Mutating an antibody Fv against a KOW domain-containing protein

The starting design is an antibody Fv directed at an arthropod KOW domain-containing protein. Nothing here has been assayed: the structures and all effects on binding are model predictions.

Target: MKRNPLVTSSRRKNRKRHFSAPSHIRRRLMSAPLSKELRQKYNVKTMPVRKDDEVQVVRGHYKGQAVGKVIQVYRKKFIIYIERIQREKANGASVYVGIHPSKVCTIHLI

Starting design: VH: DVQLQESGPGLVKPSQSLSLTCSVTGYSITSGYNWSWIRQFPGNKLEWMGYIYYSGFTYFNPSLKSRFSITRDTSKNQFFLKLNSVTTEDTATYYCTRGKGSSTELLFWGQGTSVTVSS VL: DIQLTQTTSSLSASLGDRVTISCRASQDVNNYLNWYQQKPDGTVKLLIYYASKLASGVPSRFTASGSGRDYSLAISNLEQEDIATYFCQQGWSNHWTFGGGTKLEIK

A model of the two together, with the target as the first chain:
């Protein structure tokens, strides 16, 4: 039963709202936590991820990888590609794995 | 030009701690890059031990577990190795190096310092 | 851990020769492979990075190639100063590892 008649329960409408958000909201969603050292230096906890930042994967399947450089940021898809974080396709080719910024920690800001 | 120089005791007794200093000239260790320790065992085997980033972030070789740490004194432009509970298997030549961020090439190396762990 | 194998541990050659040193990885390292020269006095110098790129100040008689798991370093027109031990190193994984080295002697 819908508790508030002014709020949609449509999964499709809620997903549309998320993926069509204005660019300033997308930039916040594309933020990653800073390392303890960077937080102390810049007095902020998170920053938008940019190409050429260096990050470490701290959550998910690829957790524990060394520091890698961000090679691409896809704000539309809410993912980043990180140097050396790849998987093998069925045809043997290597492709980058899309990683959400919430799964990384920024070690070096460009 | 950038130069790195290792210093410290050449002889350490088993079960004690090994401490080494890397003194850096020509570049500030807080301005960029990562700063590593490498050791070379008798028989020429090289082992990467870990690094400290210019920001202070550290990452260590898991094979050293909790015995190994890197610290620094930014006012003296030095970074340090500490290896606890040493055994004769820690006898090696120790090098400090500068690496370039996520790049893995080690362009600048110190001259190396020999450490013997013996009673 | 990624193991790097340099099957030739010692190599003897004459001045002016061309030699090739091999390095095989236990898995693909995708050109994240570097080569170092260690002189007899213990000093170490980067020769090659990213499989084939020549480091600054290194003579062009040093060349390197390879991909995947198989890499090589070639030295042409051997000179006396090339007496050294040569190491490969992979930077693909977070646990950097080195090959066992190939000692080059001039007869």
């Amino acid at each position: 039963m819908k508790r508030n008649p002014l709020v949609t329960s449509s999964r499709r409408k809620n997903r549309k709202r998320h993926f069509s958000a204005p660019s300033h909201i997308r930039r916040r969603l594309m933020s990653a936590p800073l390392s303890k050292e960077l937080r102390q230096k810049y007095n902020v906890k998170t920053m938008p991820v940019r190409k050429d930042d260096e990050v470490q994967v701290v959550r998910g399947h690829y957790k524990g990888q060394a520091v890698g450089k961000v090679i691409q940021v896809y704000r539309k898809k809410f993912i980043i590609y990180i140097e050396r974080i790849q998987r093998e396709k069925a045809n043997g080719a290597s492709v980058y794995v899309g990683i959400h910024p919430s799964k990384v920690c920024t070690i070096h800001l460009i | 030009d950038v130069q790195l120089q290792e210093s410290g005791p050449g002889l350490v007794k088993p079960s004690q701690s090994l401490s080494l200093t890397c003194s850096v000239t020509g570049y500030s260790i807080t301005s960029g890059y990562n700063w590593s320790w490498i050791r070379q065992f008798p028989g020429n085997k090289l082992e990467w031990m870990g690094y400290i980033y210019y920001s202070g972030f550290t990452y260590f070789n898991p094979s050293l577990k909790s015995r190994f740490s890197i610290t620094r004194d930014t006012s003296k432009n030095q970074f340090f190795l500490k290896l606890n509970s040493v055994t004769t298997e820690d006898t090696a030549t120790y090098y400090c190096t500068r690496g370039k961020g996520s790049s893995t090439e080690l362009l600048f190396w110190g001259q190396g310092t020999s450490v013997t762990v013996s009673s | 851990d990624i193991q790097l194998t340099q099957t030739t541990s010692s190599l003897s050659a004459s001045l002016g020769d061309r030699v090739t040193i091999s390095c095989r990885a236990s898995q693909d390292v995708n050109n994240y492979l570097n080569w170092y020269q260690q002189k007899p006095d213990g000093t170490v110098k980067l020769l090659i990075y990213y499989a084939s790129k020549l480091a600054s100040g290194v003579p062009s008689r040093f060349t390197a190639s390879g991909s995947g798991r198989d890499y090589s370093l070639a030295i042409s027109n051997l000179e006396q100063e090339d007496i050294a031990t040569y190491f490969c190193q992979q930077g693909w994984s977070n646990h950097w590892t080195f090959g066992g080295g190939t000692k080059l002697e001039i007869k």

Numbering runs sequentially along each chain. Binder residues are marked VH or VL, and unmarked residues belong to the target.

CDR-H2 lies against target strands. VH Y53 hydrogen-bonds to E54 and, with VH F57, covers V67 and I107, while VH Y54 bonds to H108. In CDR-H3, VH S102 bonds to E83 and R84. VL Y32 meets that same loop, and in CDR-L3, VL W92 rests on R84 and Q86 and VL N94 on A66. This design is the first parent sequence, meaning the best so far, from which each mutant is made.

The first mutant combines VH Y54R, VH Y59S and VH S102E. The tyrosines bond to H108 and graze Q56, respectively, and the serine lies against E54 and G68 while bonding to E83 and R84. The set is predicted to impair binding and is dropped. No reliable pose emerges, perhaps because the new glutamate would be repelled by E54 and E83.

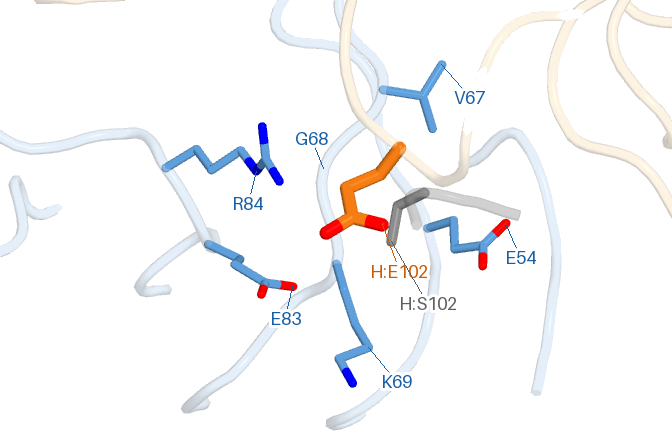
VH S102E near E54, E83 and R84, with the old side chain gray, the new one orange and target residues blue. Only one of the repeated predictions is pictured each time, with dashes for its possible hydrogen bonds; only those that persist from model to model count as bonds in the text.

Next come VH G32N, VH W35D and VL Y32V. The CDR-H1 residues have no steady target contact, while the tyrosine bonds to E83 and leans on R84. The prediction here is that binding improves greatly, and this becomes the parent sequence. The pose shifts. VH N32 bonds to E54 and touches H108, VL V32 keeps only R84, and VH D35 makes no lasting contact. VH S55 now bonds to the I107 backbone, VL Y50 reaches R84, and VL W92 moves from R84 to Q65, though VH Y54 loses its H108 bond. The new polar anchor and the smaller VL side chain may together allow better seating.

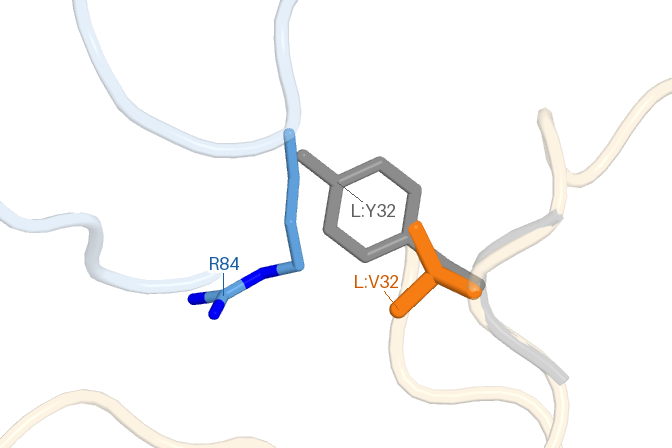
VL Y32V beside R84, with the old binder overlaid on the new pose.

VH F57H, VL V32W and VL G91L change residues that rest on I107, rest on R84 and brush A66, respectively. The mutant is expected to rank far below the parent sequence as a binder and is discarded. Its placement is uncertain, and the added VL bulk could crowd the target loops.

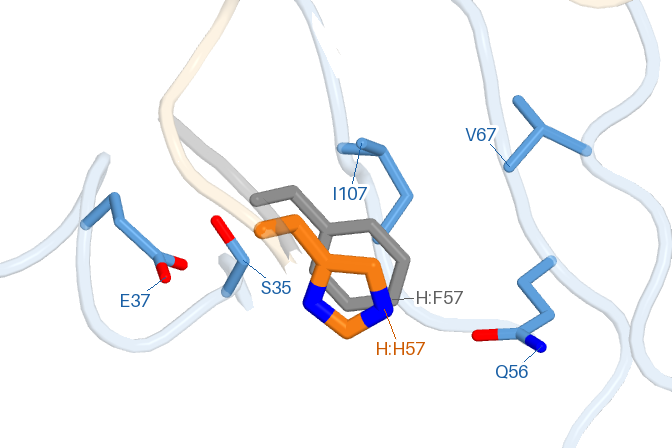
VH F57H near Q56, V67 and I107.

VH Y54S and VL W96F shrink aromatics that only skim H108 and A66, respectively. In predicted binding, the pair is superior to the parent sequence, and both mutations are kept. The replacements touch just as lightly, but VH N32 gains a hydrogen bond to H108. Trimming little-used bulk may let neighbors settle closer.

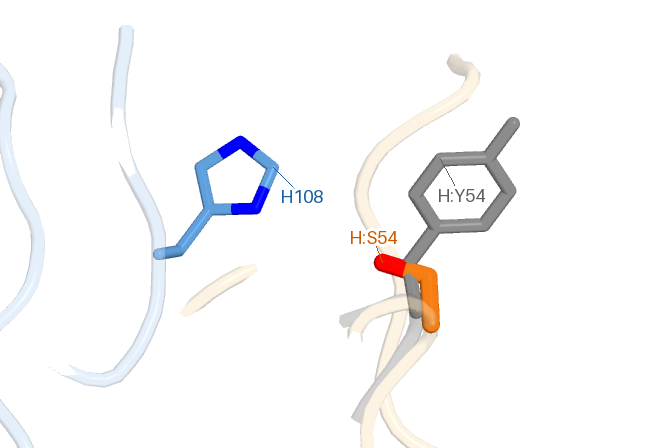
VH Y54S beside H108.

The next mutant carries VH N32K, VH S102G and VL Y50S. The asparagine bonds to E54 and H108, the serine to E54, E83 and R84, and the tyrosine lies on R84. Introducing these lowers predicted affinity, so the parent sequence stays. VH K32 reaches the D52 backbone, H108 and I110 but lets go of E54. VH G102 retains only backbone bonds, and VL S50 loses contact. Forfeiting side-chain bonds to the glutamates is a plausible cost.

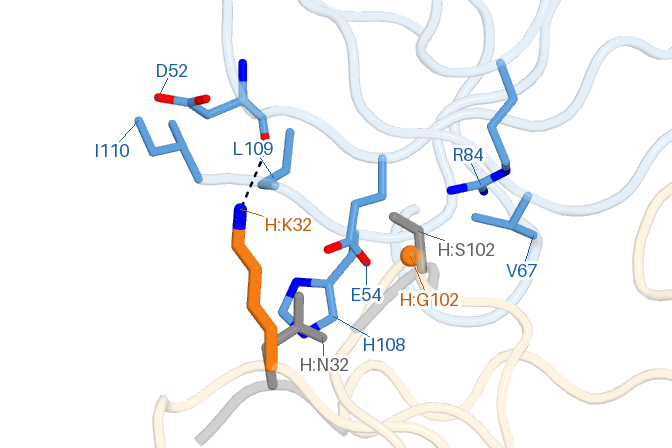
VH S102G and VH N32K near D52, E54, R84 and H108.

VH Y53N, VH F57Y and VL V32A alter residues resting on V67 and I107, on Q56 and I107, and on R84, respectively. Together they are computed to impair binding severely and are set aside. The complex is poorly defined, possibly because asparagine cannot cover the hydrophobic patch as a ring does.

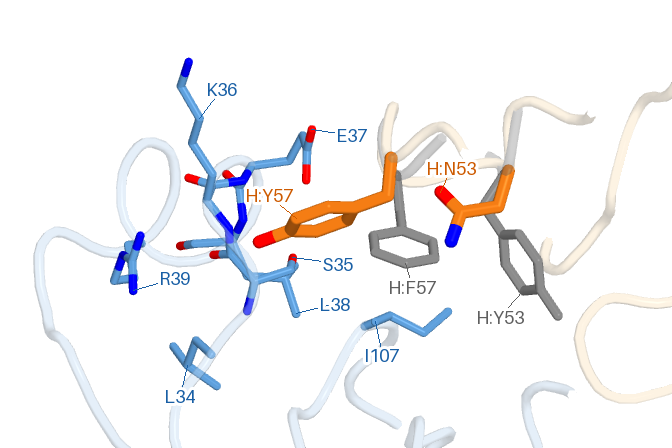
VH F57Y and VH Y53N overlaid on the earlier pose, near E37, L38 and I107.

Next are VH N32S, VL Y50E and VL N94L. VH N32 bonds to E54 and H108, VL Y50 lies on R84, and VL N94 bonds to Q56 and the backbone from G64 to A66. The modelled result is that binding improves, making this the parent sequence. VH S32 preserves the E54 bond, and VL L94 keeps the G64 backbone bond while nestling against A66. VH S55 now touches H108, although VH S102 loses its bonds to E54. Nonpolar contact at A66 may help. VL E50 has no steady partner, so any attraction to R84 is conjecture.

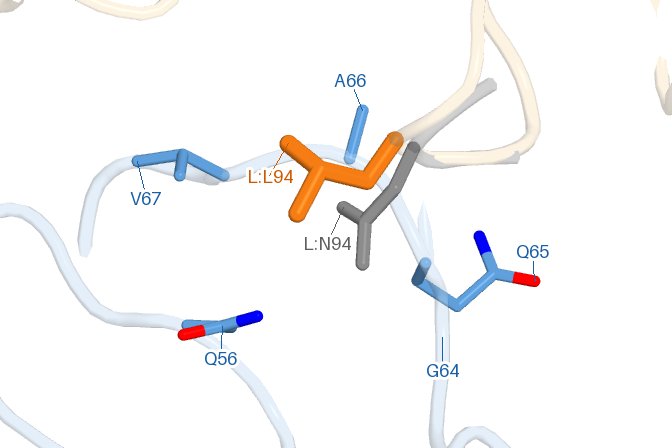
VL N94L beside Q56, G64, Q65 and A66.

VH G101L, VL S93A and VL L94V replace a glycine grazing E54, a serine grazing G64 to A66, and the leucine on A66. With these, the binder is predicted to rank well below the parent sequence, which stands. No dependable pose is found. CDR-H3 may need glycine's small size or flexibility.

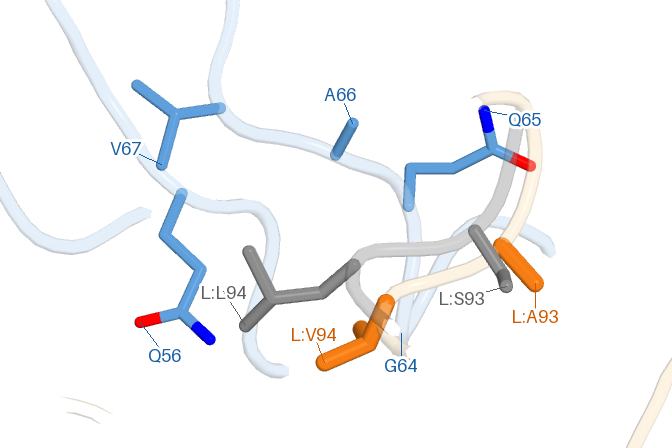
VL L94V and VL S93A overlaid on the earlier pose, near G64, Q65 and A66.

VH S32V, VH G56D and VH F57Y act on residues that bond to E54, brush E37 and cover I107, respectively. For expected binding, the mutant is inferior to the parent sequence and is not kept. VH Y57 adds a bond to Q56, but VH V32 cannot bond to E54, and VH D56 presses against the like-charged E37. Either could outweigh the gain.

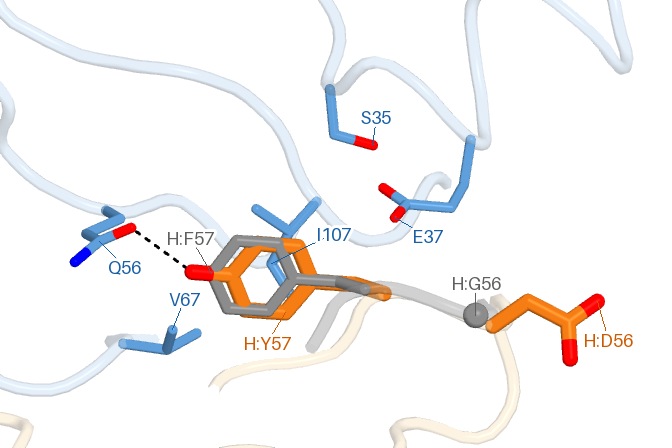
VH F57Y and VH G56D near E37, Q56 and I107.

VH Y51I and VL G91D change residues in faint contact with V67 and A66, respectively. Introducing them sharply reduces computed affinity, and both are dropped. VH I51 has no steady contact, and VL D91 merely skims A66 and R84. VH S102 gains bonds, but VH S32 and VH Y53 come off H108, and VH T104 off R84. These marginal positions may support the surrounding loops.

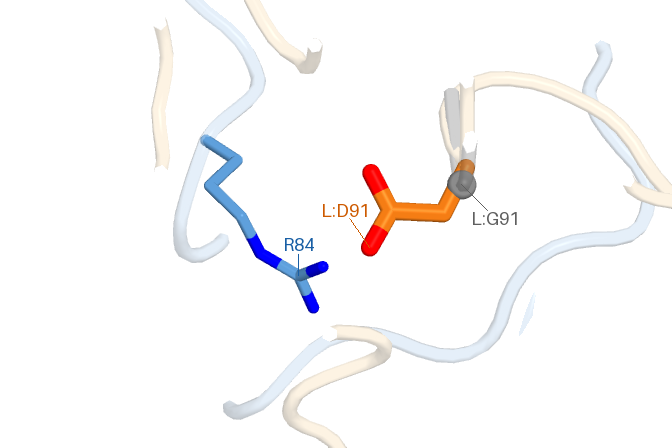
VL G91D beside R84.

VH S32V, VH S55E and VL L94T replace the serines bonded to E54 and the I107 backbone, and the leucine on A66. The combination is predicted to weaken binding greatly and goes no further. VH E55 forms a salt bridge with K41 and bonds to H108, while VL T94 bonds to Q56, G64 and Q65. These additions apparently cannot repay the loss of the serine bonds and the A66 packing.

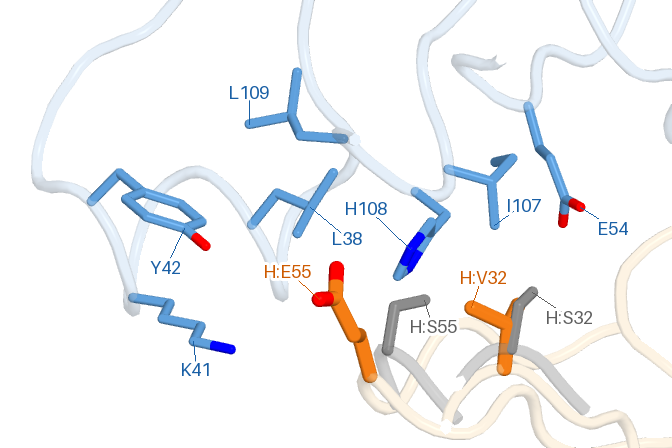
VH S55E and VH S32V near K41, E54, I107 and H108.

Next are VH S32G, VH Y53V and VL L94Y. Both VH residues bond to E54, the tyrosine also covers V67, I107 and H108, and the leucine holds G64 and A66. The computed verdict is that binding deteriorates badly, leaving the parent sequence in place. The pose is unresolved. Removing both hydroxyls that engage E54 is a likely contributor.

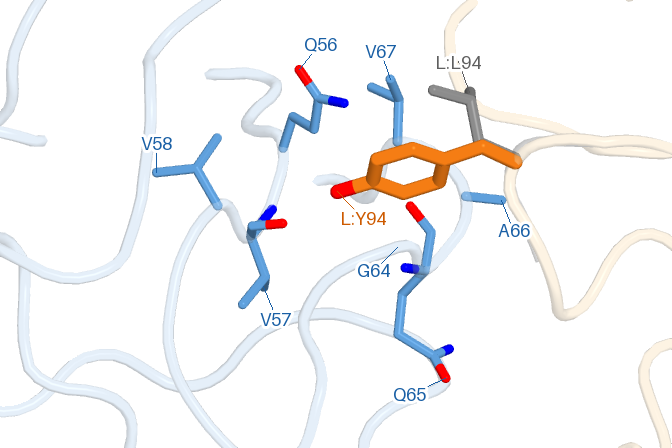
VL L94Y overlaid on the earlier pose, near Q56, G64 and A66.

VH S31N, VH S102M and VL L94M alter a serine grazing H108, the serine bonded to E83 and R84, and the leucine on A66. This mutant is expected to rank far beneath the parent sequence and is discarded. It has no trustworthy placement. Methionine at VH 102 may be too long, and it lacks a hydroxyl for E83.

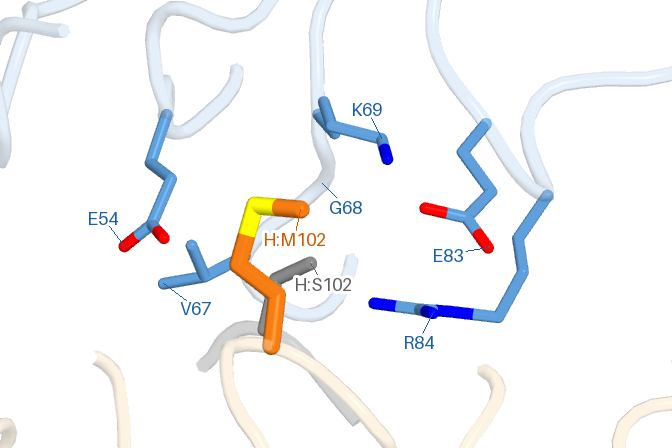
VH S102M among E54, G68, E83 and R84.

VH S54N, VH S55D and VH S102W replace serines that brush H108, bond to the I107 backbone, and bond to E83 and R84, respectively. In modelled binding, the set is much inferior to the parent sequence and is dropped. No clear pose results. Tryptophan probably overfills the space beside G68, and aspartate cannot donate a hydrogen bond as serine does.

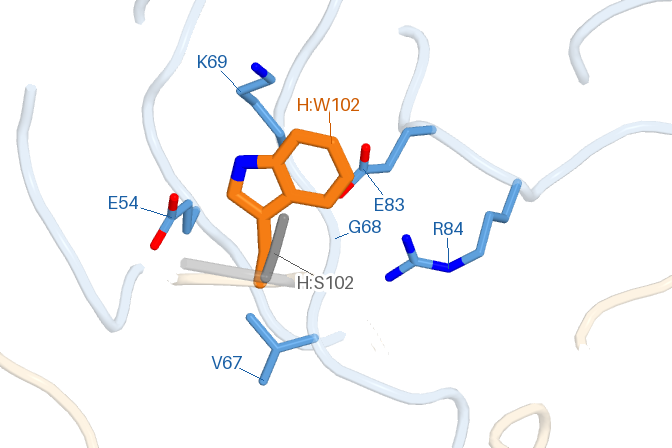
VH S102W overlaid on the earlier pose, near E54, G68, E83 and R84.

VH Y53L, VL W92N and VL L94S remove the tyrosine spanning E54, V67, I107 and H108, the tryptophan on Y62 and Q65, and the leucine on A66. Introducing them cuts predicted affinity steeply, so none is kept. The binder finds no convincing position, perhaps because both chains lose broad packing surfaces.

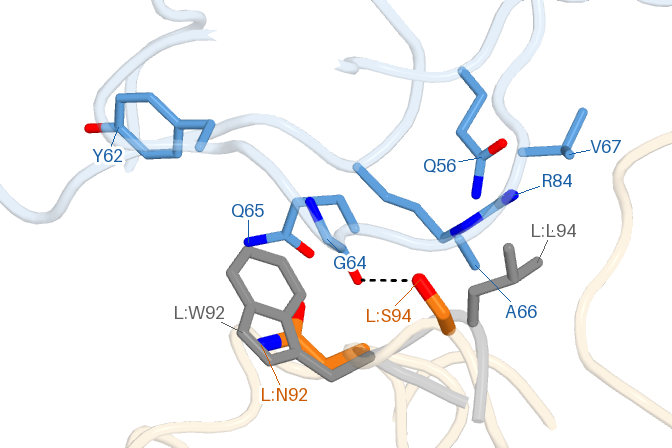
VL L94S and VL W92N near Y62, G64, Q65 and A66.

VH S32L, VH F57I and VH G101R change the serine bonded to E54, the ring on I107 and the glycine skimming E54. They are predicted to impair binding heavily, and the parent sequence stays. The pose is again uncertain. Arginine might seem to suit E54, but its bulk, along with leucine's, could obstruct the approach.

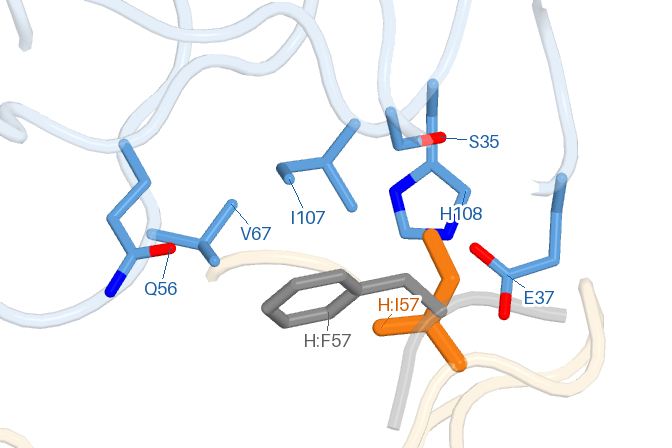
VH F57I near V67, I107 and H108.

VH F57L, VL W92F and VL S93I replace the ring on I107, the tryptophan that covers Y62 and Q65 and bonds to the A66 backbone, and the serine grazing that loop. The prediction is that binding deteriorates greatly, and these too are dropped. VH L57 still meets I107, but VL F92 and VL I93 make only glancing contacts, and VH Y53 and VH S55 slip off H108. A loosened CDR-L3 is a likely cause.

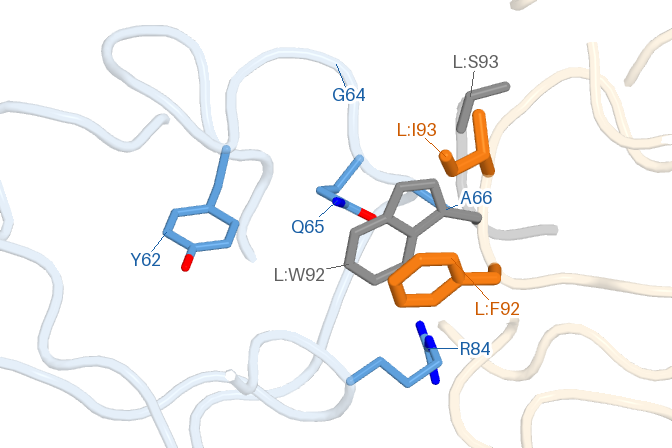
VL W92F and VL S93I near Y62, Q65 and A66.

The best design overall carries VH G32S, VH W35D, VH Y54S, VL Y32V, VL Y50E, VL N94L and VL W96F. Its interface is modelled with confidence, and it is predicted to bind far better than the start.

Final design: VH: DVQLQESGPGLVKPSQSLSLTCSVTGYSITSSYNDSWIRQFPGNKLEWMGYIYSSGFTYFNPSLKSRFSITRDTSKNQFFLKLNSVTTEDTATYYCTRGKGSSTELLFWGQGTSVTVSS VL: DIQLTQTTSSLSASLGDRVTISCRASQDVNNVLNWYQQKPDGTVKLLIYEASKLASGVPSRFTASGSGRDYSLAISNLEQEDIATYFCQQGWSLHFTFGGGTKLEIK

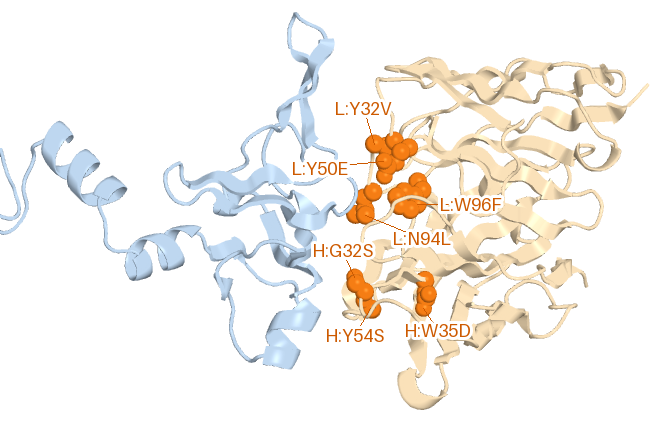
The final complex, with the target pale blue, the binder pale orange and side chains that differ from the start as orange spheres.

Because mutations always arrive in groups, the preferences at single positions are inferences. On the target strands, the predictions favor a small hydrogen-bond donor at VH 32 for E54, and tyrosine at VH 53 to bond to E54 while covering V67, I107 and H108. VH S55 holds the I107 backbone, and VH F57 covers its side chain. At E83 and R84, they favor serine at VH 102, with compact VH T104 and VL V32 against the arginine. Along the loop from Y62 to A66, they favor tryptophan at VL 92 and leucine at VL 94, which combine packing with backbone hydrogen bonds.

The predictions argue against enlarging VH G101, VH S102 or VL G91, shrinking VH Y53 or VL W92, and putting acids directly against E37, E54 or E83. They also give no support to trading the small polar anchors for new hydrogen bonds or a salt bridge at the rim.